# Nanobody design against a DNA polymerase beta-like N-terminal domain

The target is the DNA polymerase beta-like N-terminal domain-containing protein of a Dehalococcoidia bacterium.

Target sequence: MVSNKEIAELFDSMASLLEIKGDSIFKIRAYRRAARIIEQLPTPLEQAIKDGVNLMSIPGIGKAISNKIEEMVSTGKVATYERLKGELSPRNL

Starting nanobody, numbered sequentially along the chain: QVQLVETGGGLVQTGGSLRLSCKASGRTSSLSAVGWFRQAPGKERDFVAKIGLRFGVETYADSVKGRFTISRDNASNMVYLLMNNLKPEDTAVYYCAARAGTDSELKRPSEVDYWGQGTQVTVSS

A model of the two together, with the target as the first chain:
């Protein structure tokens, strides 16, 4: 089971990776805002998904963020996060 | 029940690199997160980085983002901290830290269930 705290950490981590890359400030801010919203939700997102709640009905949660939440809950991985980590893997030399 | 042993500390010049290793042994299947803290003389233990063991989500302190990388090898129960572009302010004793149970939060010393004995990292100018 994935907690809202773990989901929020995912979005904060993606925002941090985007900051390192120098990516769009709008994308970075969207992920940071989503993390704060998710941390403060009264109900677990995993339960909301099981109950058929449309995650886009949550203010500040758009389609892209909703899709990533559903991906995390269903598979335990988010392809975007794995790609960002791979792009930023340092070489020892 | 869980023992953590750090290796890889030492003396390095500014701009250099080190890789710290943490070997976990004992009841390691009970762990939810492993990470690193550091303590400079006269200071409290500060969070450096952690990795959640279920989902692999990596979290970094702002002061090390882009320079340090945490990784794990589940087969050997090893967690690594690759430290690049080291600065004198990175000088500290580095502690491997672990949390047991289902909660993977590991950013404050109060959240740590197991500590290693520490390894000294000294960055000379």
């Amino acid at each position: 089971m994935v907690s809202n705290k773990e989901i929020a950490e995912l979005f904060d981590s993606m925002a941090s990776l985007l900051e390192i890359k120098g990516d769009s400030i709008f994308k970075i801010r969207a992920y940071r805002r989503a993390a704060r919203i998710i941390e403060q939700l009264p109900t677990p997102l995993e339960q909301a998904i099981k109950d058929g709640v449309n995650l886009m009905s949550i203010p500040g949660i758009g389609k892209a963020i909703s899709n990533k939440i559903e991906e995390m809950v269903s598979t335990g991985k988010v392809a975007t996060y794995e790609r960002l980590k791979g792009e930023l893997s340092p070489r020892n030399l | 029940q869980v023992q953590l042993v750090e290796t890889g500390g030492g003396l390095v010049q500014t701009g250099g690199s080190l890789r710290l290793s943490c070997k976990a042994s004992g009841r390691t299947s009970s762990l939810s997160a492993v990470g690193w803290f550091r303590q400079a003389p006269g200071k409290e233990r500060d969070f450096v980085a952690k990795i959640g063991l279920r989902f692999g989500v990596e979290t970094y302190a702002d002061s090390v983002k882009g320079r340090f990388t945490i990784s794990r090898d589940n087969a050997s129960n090893m967690v690594y901290l690759l430290m690049n572009n080291l600065k004198p302010e990175d000088t500290a004793v580095y502690y491997c830290a672990a949390r047991a149970g289902t909660d993977s939060e590991l950013k404050r010393p109060s959240e740590v269930d197991y500590w290693g004995q520490g390894t000294q990292v000294t960055v000379s100018s």

No binding measurements enter this account; every structure and outcome is a prediction.

## Round 1: K50G

K50G removes a lysine side chain from the binder's CDR2. The starting design has no reliable binding pose, so K50 has no assignable partner. For binding to the target, the mutation is predicted to be detrimental. The pose remains uncertain, leaving no contacts to explain the loss, and the starting design is kept.

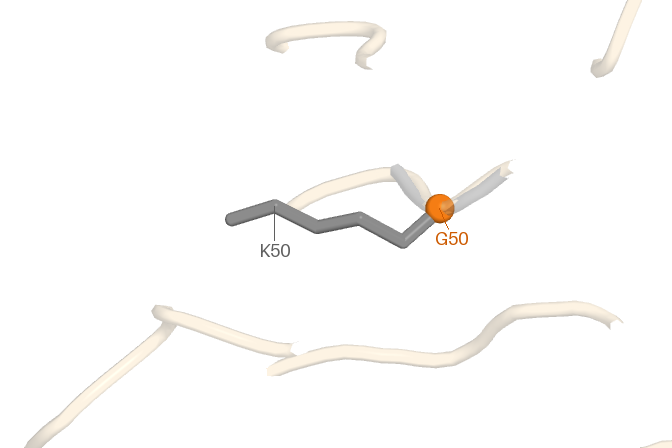
Close-up of K50G, with old side chains in gray, new ones in orange and target residues in blue, although none lies close enough to be drawn here. Only one of the repeated predictions is pictured each time, with dashes for its possible hydrogen bonds; only those that persist from model to model count as bonds in the text.

## Round 2: K50R

K50R replaces the same lysine with arginine, retaining its positive charge. Upon this mutation, the complex is predicted to form less readily, and K50 stays. Again no dependable pose emerges, but charge alone seems insufficient at this position.

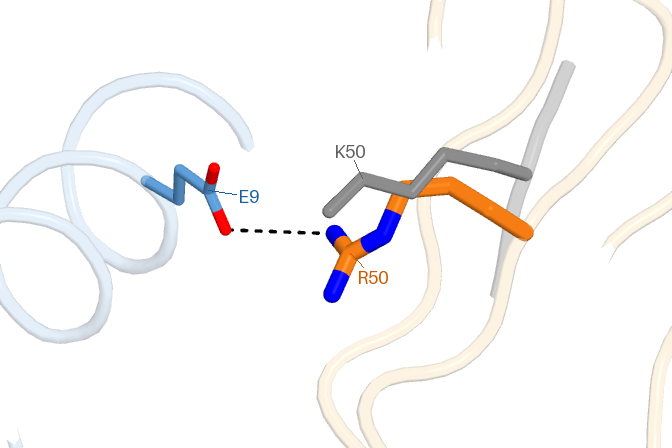
Close-up of K50R with target E9.

## Round 3: R54P

R54P puts proline in place of a CDR2 arginine whose partners are likewise unknown. With R54P, the binder is expected to bind less tightly. Its placement is still unresolved, so an unfavorable constraint on the loop's backbone is only a possibility. The mutation is dropped.

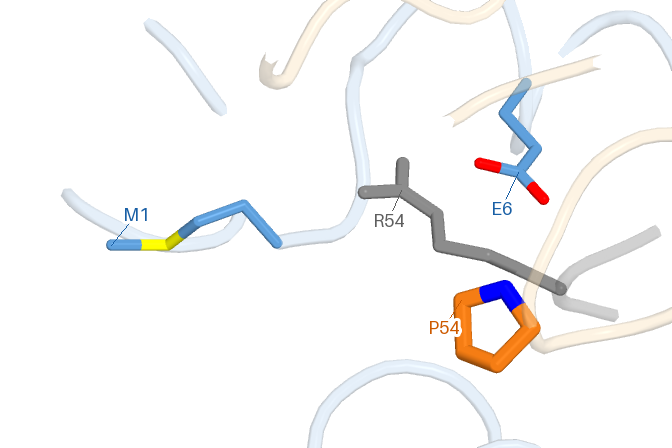
Close-up of R54P with target M1 and E6.

## Round 4: V57I

V57I adds one carbon to a CDR2 valine that has no defined contacts. For binding, the mutation is predicted to be strongly beneficial, and the variant becomes the best design so far. A credible pose now appears, with I57 resting against the target's helical residues E9 and L10. The longer side chain probably reaches nonpolar surface on the leucine and the glutamate's stem, helping to seat the loop.

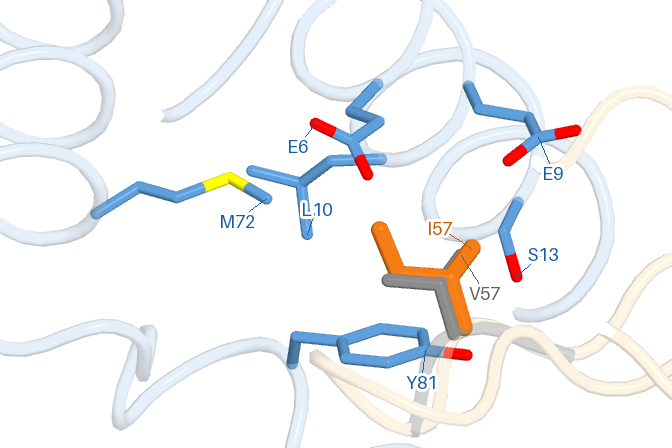
Close-up of V57I with target E6, E9, L10, S13, M72 and Y81.

## Round 5: D103S

D103S removes the charge from a CDR3 aspartate that only grazes target K5. Upon this mutation, the modelled complex forms far less readily. The pose is no longer reliable, suggesting that attraction to K5 may matter more than the marginal contact implies. D103 is retained.

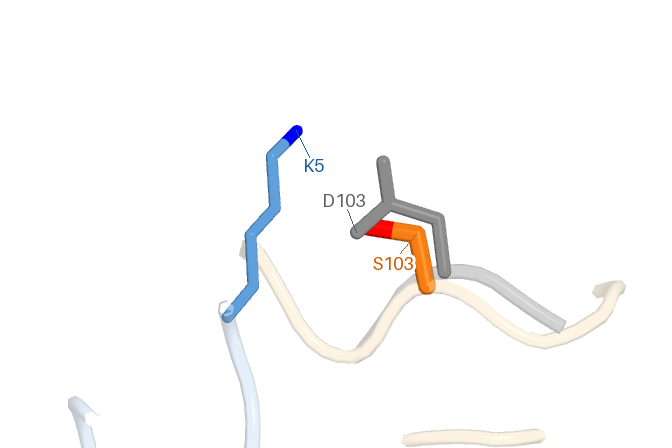
Close-up of D103S with target K5.

## Round 6: F55M

In CDR2, F55 lies against target V2, E6, M72 and G76; F55M exchanges its ring for a flexible chain. With F55M, the binder is expected to bind less tightly, so the change is discarded. Methionine still reaches V2, M72 and G76 but loses E6. A flat ring probably covers this largely nonpolar patch more completely.

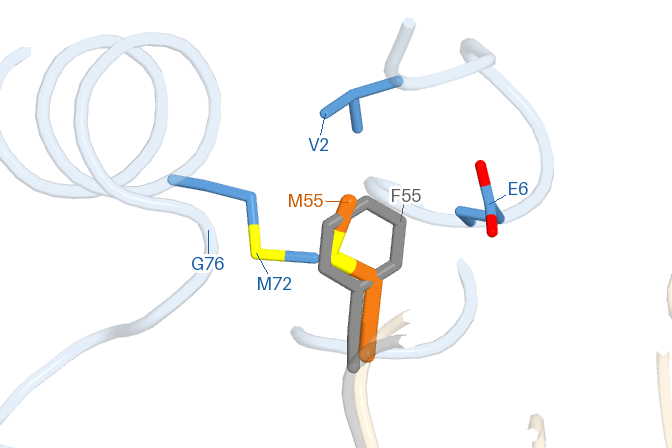
Close-up of F55M with target V2, E6, M72 and G76.

## Round 7: S104R

S104R introduces a long, positive side chain at a CDR3 serine that brushes target E6 and E9. The predicted effect on binding is roughly neutral, and serine stays. R104 leans on E6 and forms a salt bridge with it, but the cost of immobilizing and partly dehydrating the arginine may cancel the gain.

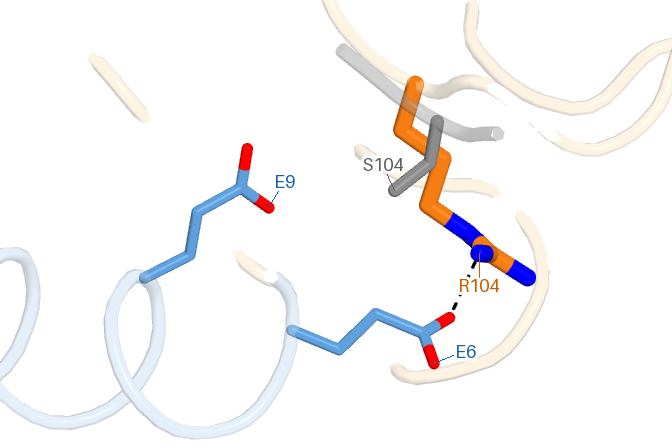
Close-up of S104R with target E6 and E9.

## Round 8: F55Y

F55Y adds a hydroxyl to the ring that covers target V2, E6, M72 and G76. Upon this mutation, the complex is predicted to form more readily, and Y55 is carried forward. Tyrosine preserves the packing and adds a hydrogen bond to the backbone of V2. That bond may explain the gain, although it does not persist in later models.

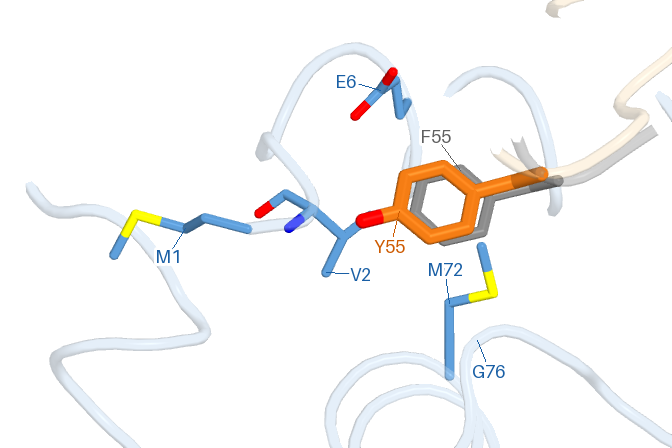
Close-up of F55Y with target M1, V2, E6, M72 and G76.

## Round 9: E58L

E58L replaces a CDR2 glutamate whose backbone hydrogen-bonds to target S13 and Y81. With E58L, the binder is expected to bind more tightly, making this the best design so far. The backbone bonds survive, and leucine also settles against target K85. The lysine's hydrocarbon stem apparently offers useful surface for a nonpolar side chain.

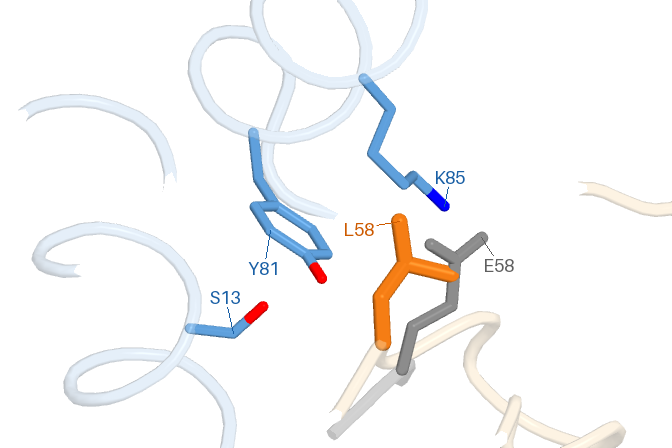
Close-up of E58L with target S13, Y81 and K85.

## Round 10: G56Y

G56Y places an aromatic ring on a CDR2 glycine whose backbone hydrogen-bonds to target K85. For binding, the mutation is predicted to be severely detrimental, and it is rejected. The variant has no trustworthy pose. There may be no room for the ring, or the loop may need a backbone conformation that glycine adopts more easily.

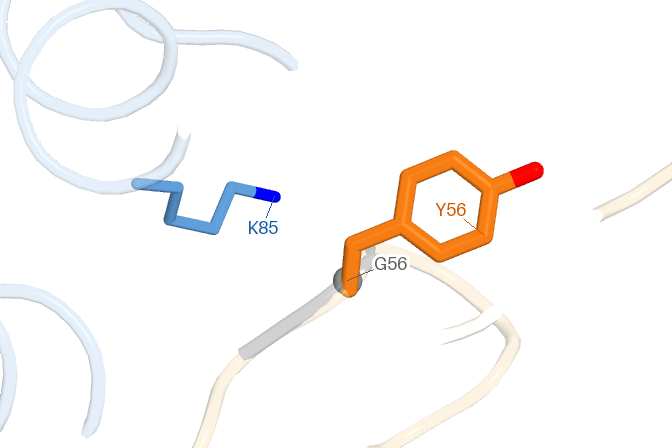
Close-up of G56Y with target K85.

## Round 11: R54Y

R54Y substitutes tyrosine for the CDR2 arginine, which now makes glancing contact with target M1. Upon this mutation, the modelled complex forms much less readily, and R54 stays. The pose becomes uncertain, which so faint a contact does not explain. Since proline also fared poorly, arginine's charge or flexibility may contribute indirectly.

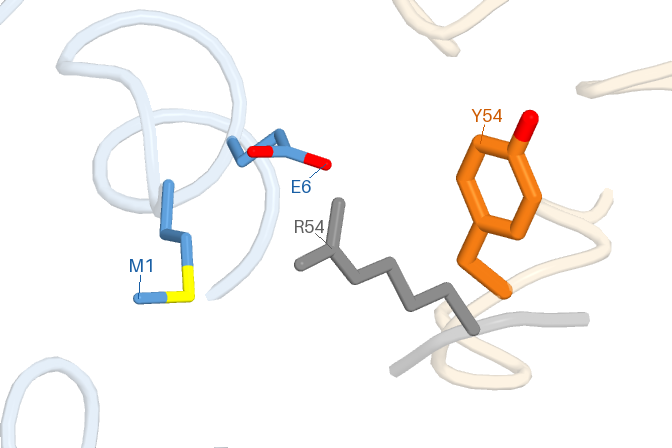
Close-up of R54Y with target M1 and E6.

## Round 12: T102R/S104T

T102R/S104T alters two CDR3 residues: T102 has no consistent partner, while S104 just reaches target E6. With the pair, the binder is expected to bind more tightly, and both mutations enter the best design so far.

R102 still has no stable contact, and T104 only skims E6 and E9. Elsewhere, the binder's framework residue K65 gains packing against target S16 and I20 and a salt bridge with E19. A small shift in docking may underlie the improvement, but neither mutation can be credited alone.

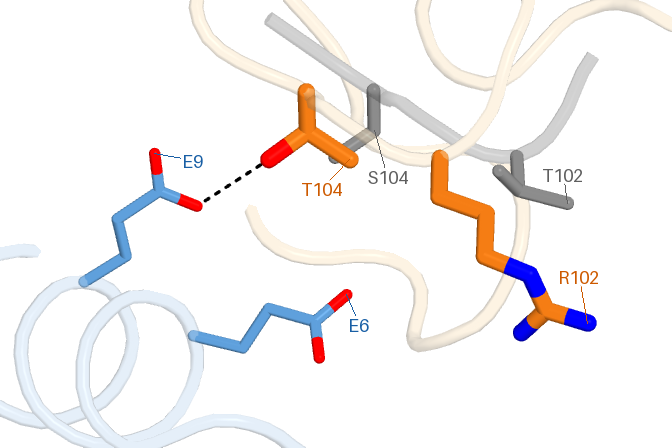
Close-up of T102R/S104T with target E6 and E9.

## Round 13: T104R

T104R puts arginine in place of the threonine that lightly touches target E6 and E9. For binding, the mutation is predicted to be about neutral, so T104 remains.

R104 again pairs with E6, and binder R19, I57 and L58 gain packing on target P90, E6 and L17, respectively. However, binder K50 loses a salt bridge with E9, and K65 loses its packing on S16 and its bridge to E19. These gains and losses appear to balance.

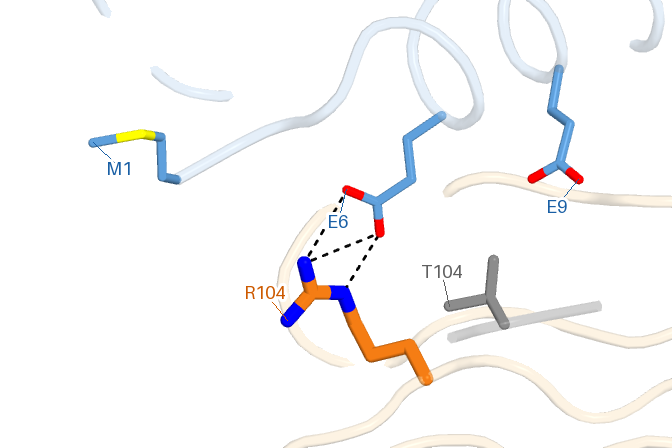
Close-up of T104R with target M1, E6 and E9.

## Round 14: T104W

T104W installs tryptophan at the same position, on the fringe of target E6 and E9. Upon this mutation, the complex is predicted to form far less readily, and the change is abandoned. No convincing pose remains. Serine, threonine and flexible arginine are all accommodated here, so a broad, rigid ring may fit poorly beside these glutamates.

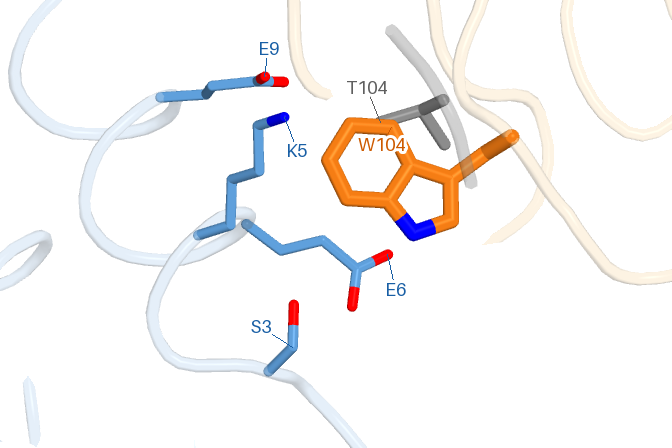
Close-up of T104W with target S3, K5, E6 and E9.

## Round 15: Y55R/D103T

Y55R/D103T replaces both the tyrosine covering target V2, E6, M72 and G76 and the aspartate near K5. With these mutations, the binder is expected to bind much less tightly, and neither is kept.

R55 retains packing on V2 and M72, forms a salt bridge with E6 and hydrogen-bonds to the backbone of M1, but no longer packs against E6 or G76. T103 has no lasting contact. Earlier rounds suggest that losing either the ring or the negative charge could hurt, but their shares cannot be separated.

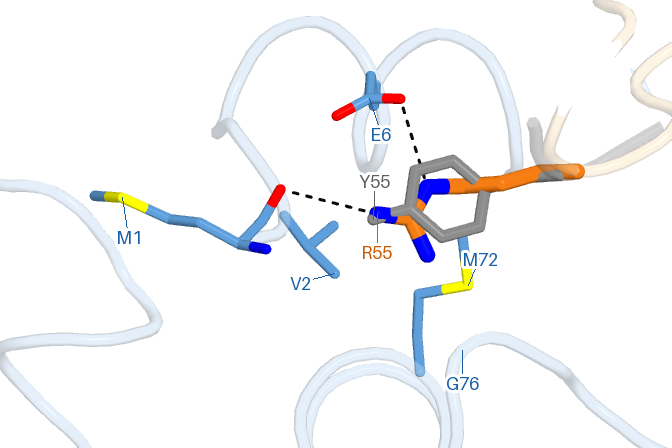
Close-up of Y55R with target M1, V2, E6, M72 and G76.

## Round 16: D103L

D103L exchanges the aspartate at the edge of target K5 for nonpolar leucine. For binding, the mutation is predicted to be strongly detrimental, and D103 stays. As with serine, the pose becomes unreliable. Every replacement tried here removes the negative charge, consistent with an electrostatic role, although an effect on CDR3 shape is also possible.

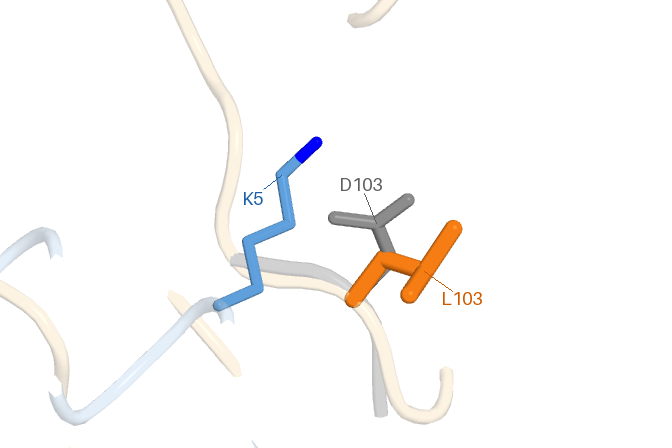
Close-up of D103L with target K5.

## The resulting design

The best design overall comes from round 12 and carries F55Y/V57I/E58L/T102R/S104T. Its interface is modelled with confidence, and its predicted binding is far better than that of the starting nanobody.

Final sequence: QVQLVETGGGLVQTGGSLRLSCKASGRTSSLSAVGWFRQAPGKERDFVAKIGLRYGILTYADSVKGRFTISRDNASNMVYLLMNNLKPEDTAVYYCAARAGRDTELKRPSEVDYWGQGTQVTVSS

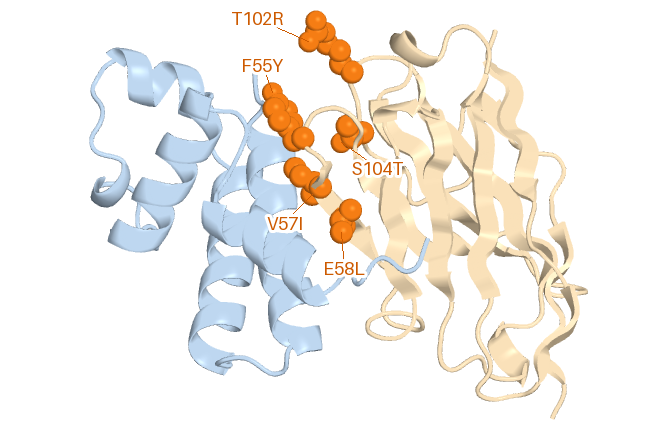
The final complex, with the target in pale blue, the binder in pale orange and the side chains that differ from the start as orange spheres.

## What this target wants from a binder

The predictions favor an interface centered on CDR2. Position 55 suits an aromatic ring, preferably tyrosine, over target V2, E6, M72 and G76. Position 57 favors isoleucine against E9 and L10, and position 58 leucine against K85. Backbone hydrogen bonds run from binder G56 to K85, and from L58 to S13 and Y81.

Complementary charges surround this core: binder K50 pairs with target E9, K65 with E19, and E105 with K5. K65 also contacts S16 and I20, and framework T69 rests on S89. Like charges remain close, with K65 near target R32 and E105 near E9, but neither binder position was varied.

The models favor keeping K50, R54, G56 and D103, even where direct contact is sparse. They argue against removing the ring at 55, adding a bulky ring at 56 or 104, or neutralizing 103. An extra salt bridge from position 104 to E6 brings no clear predicted gain.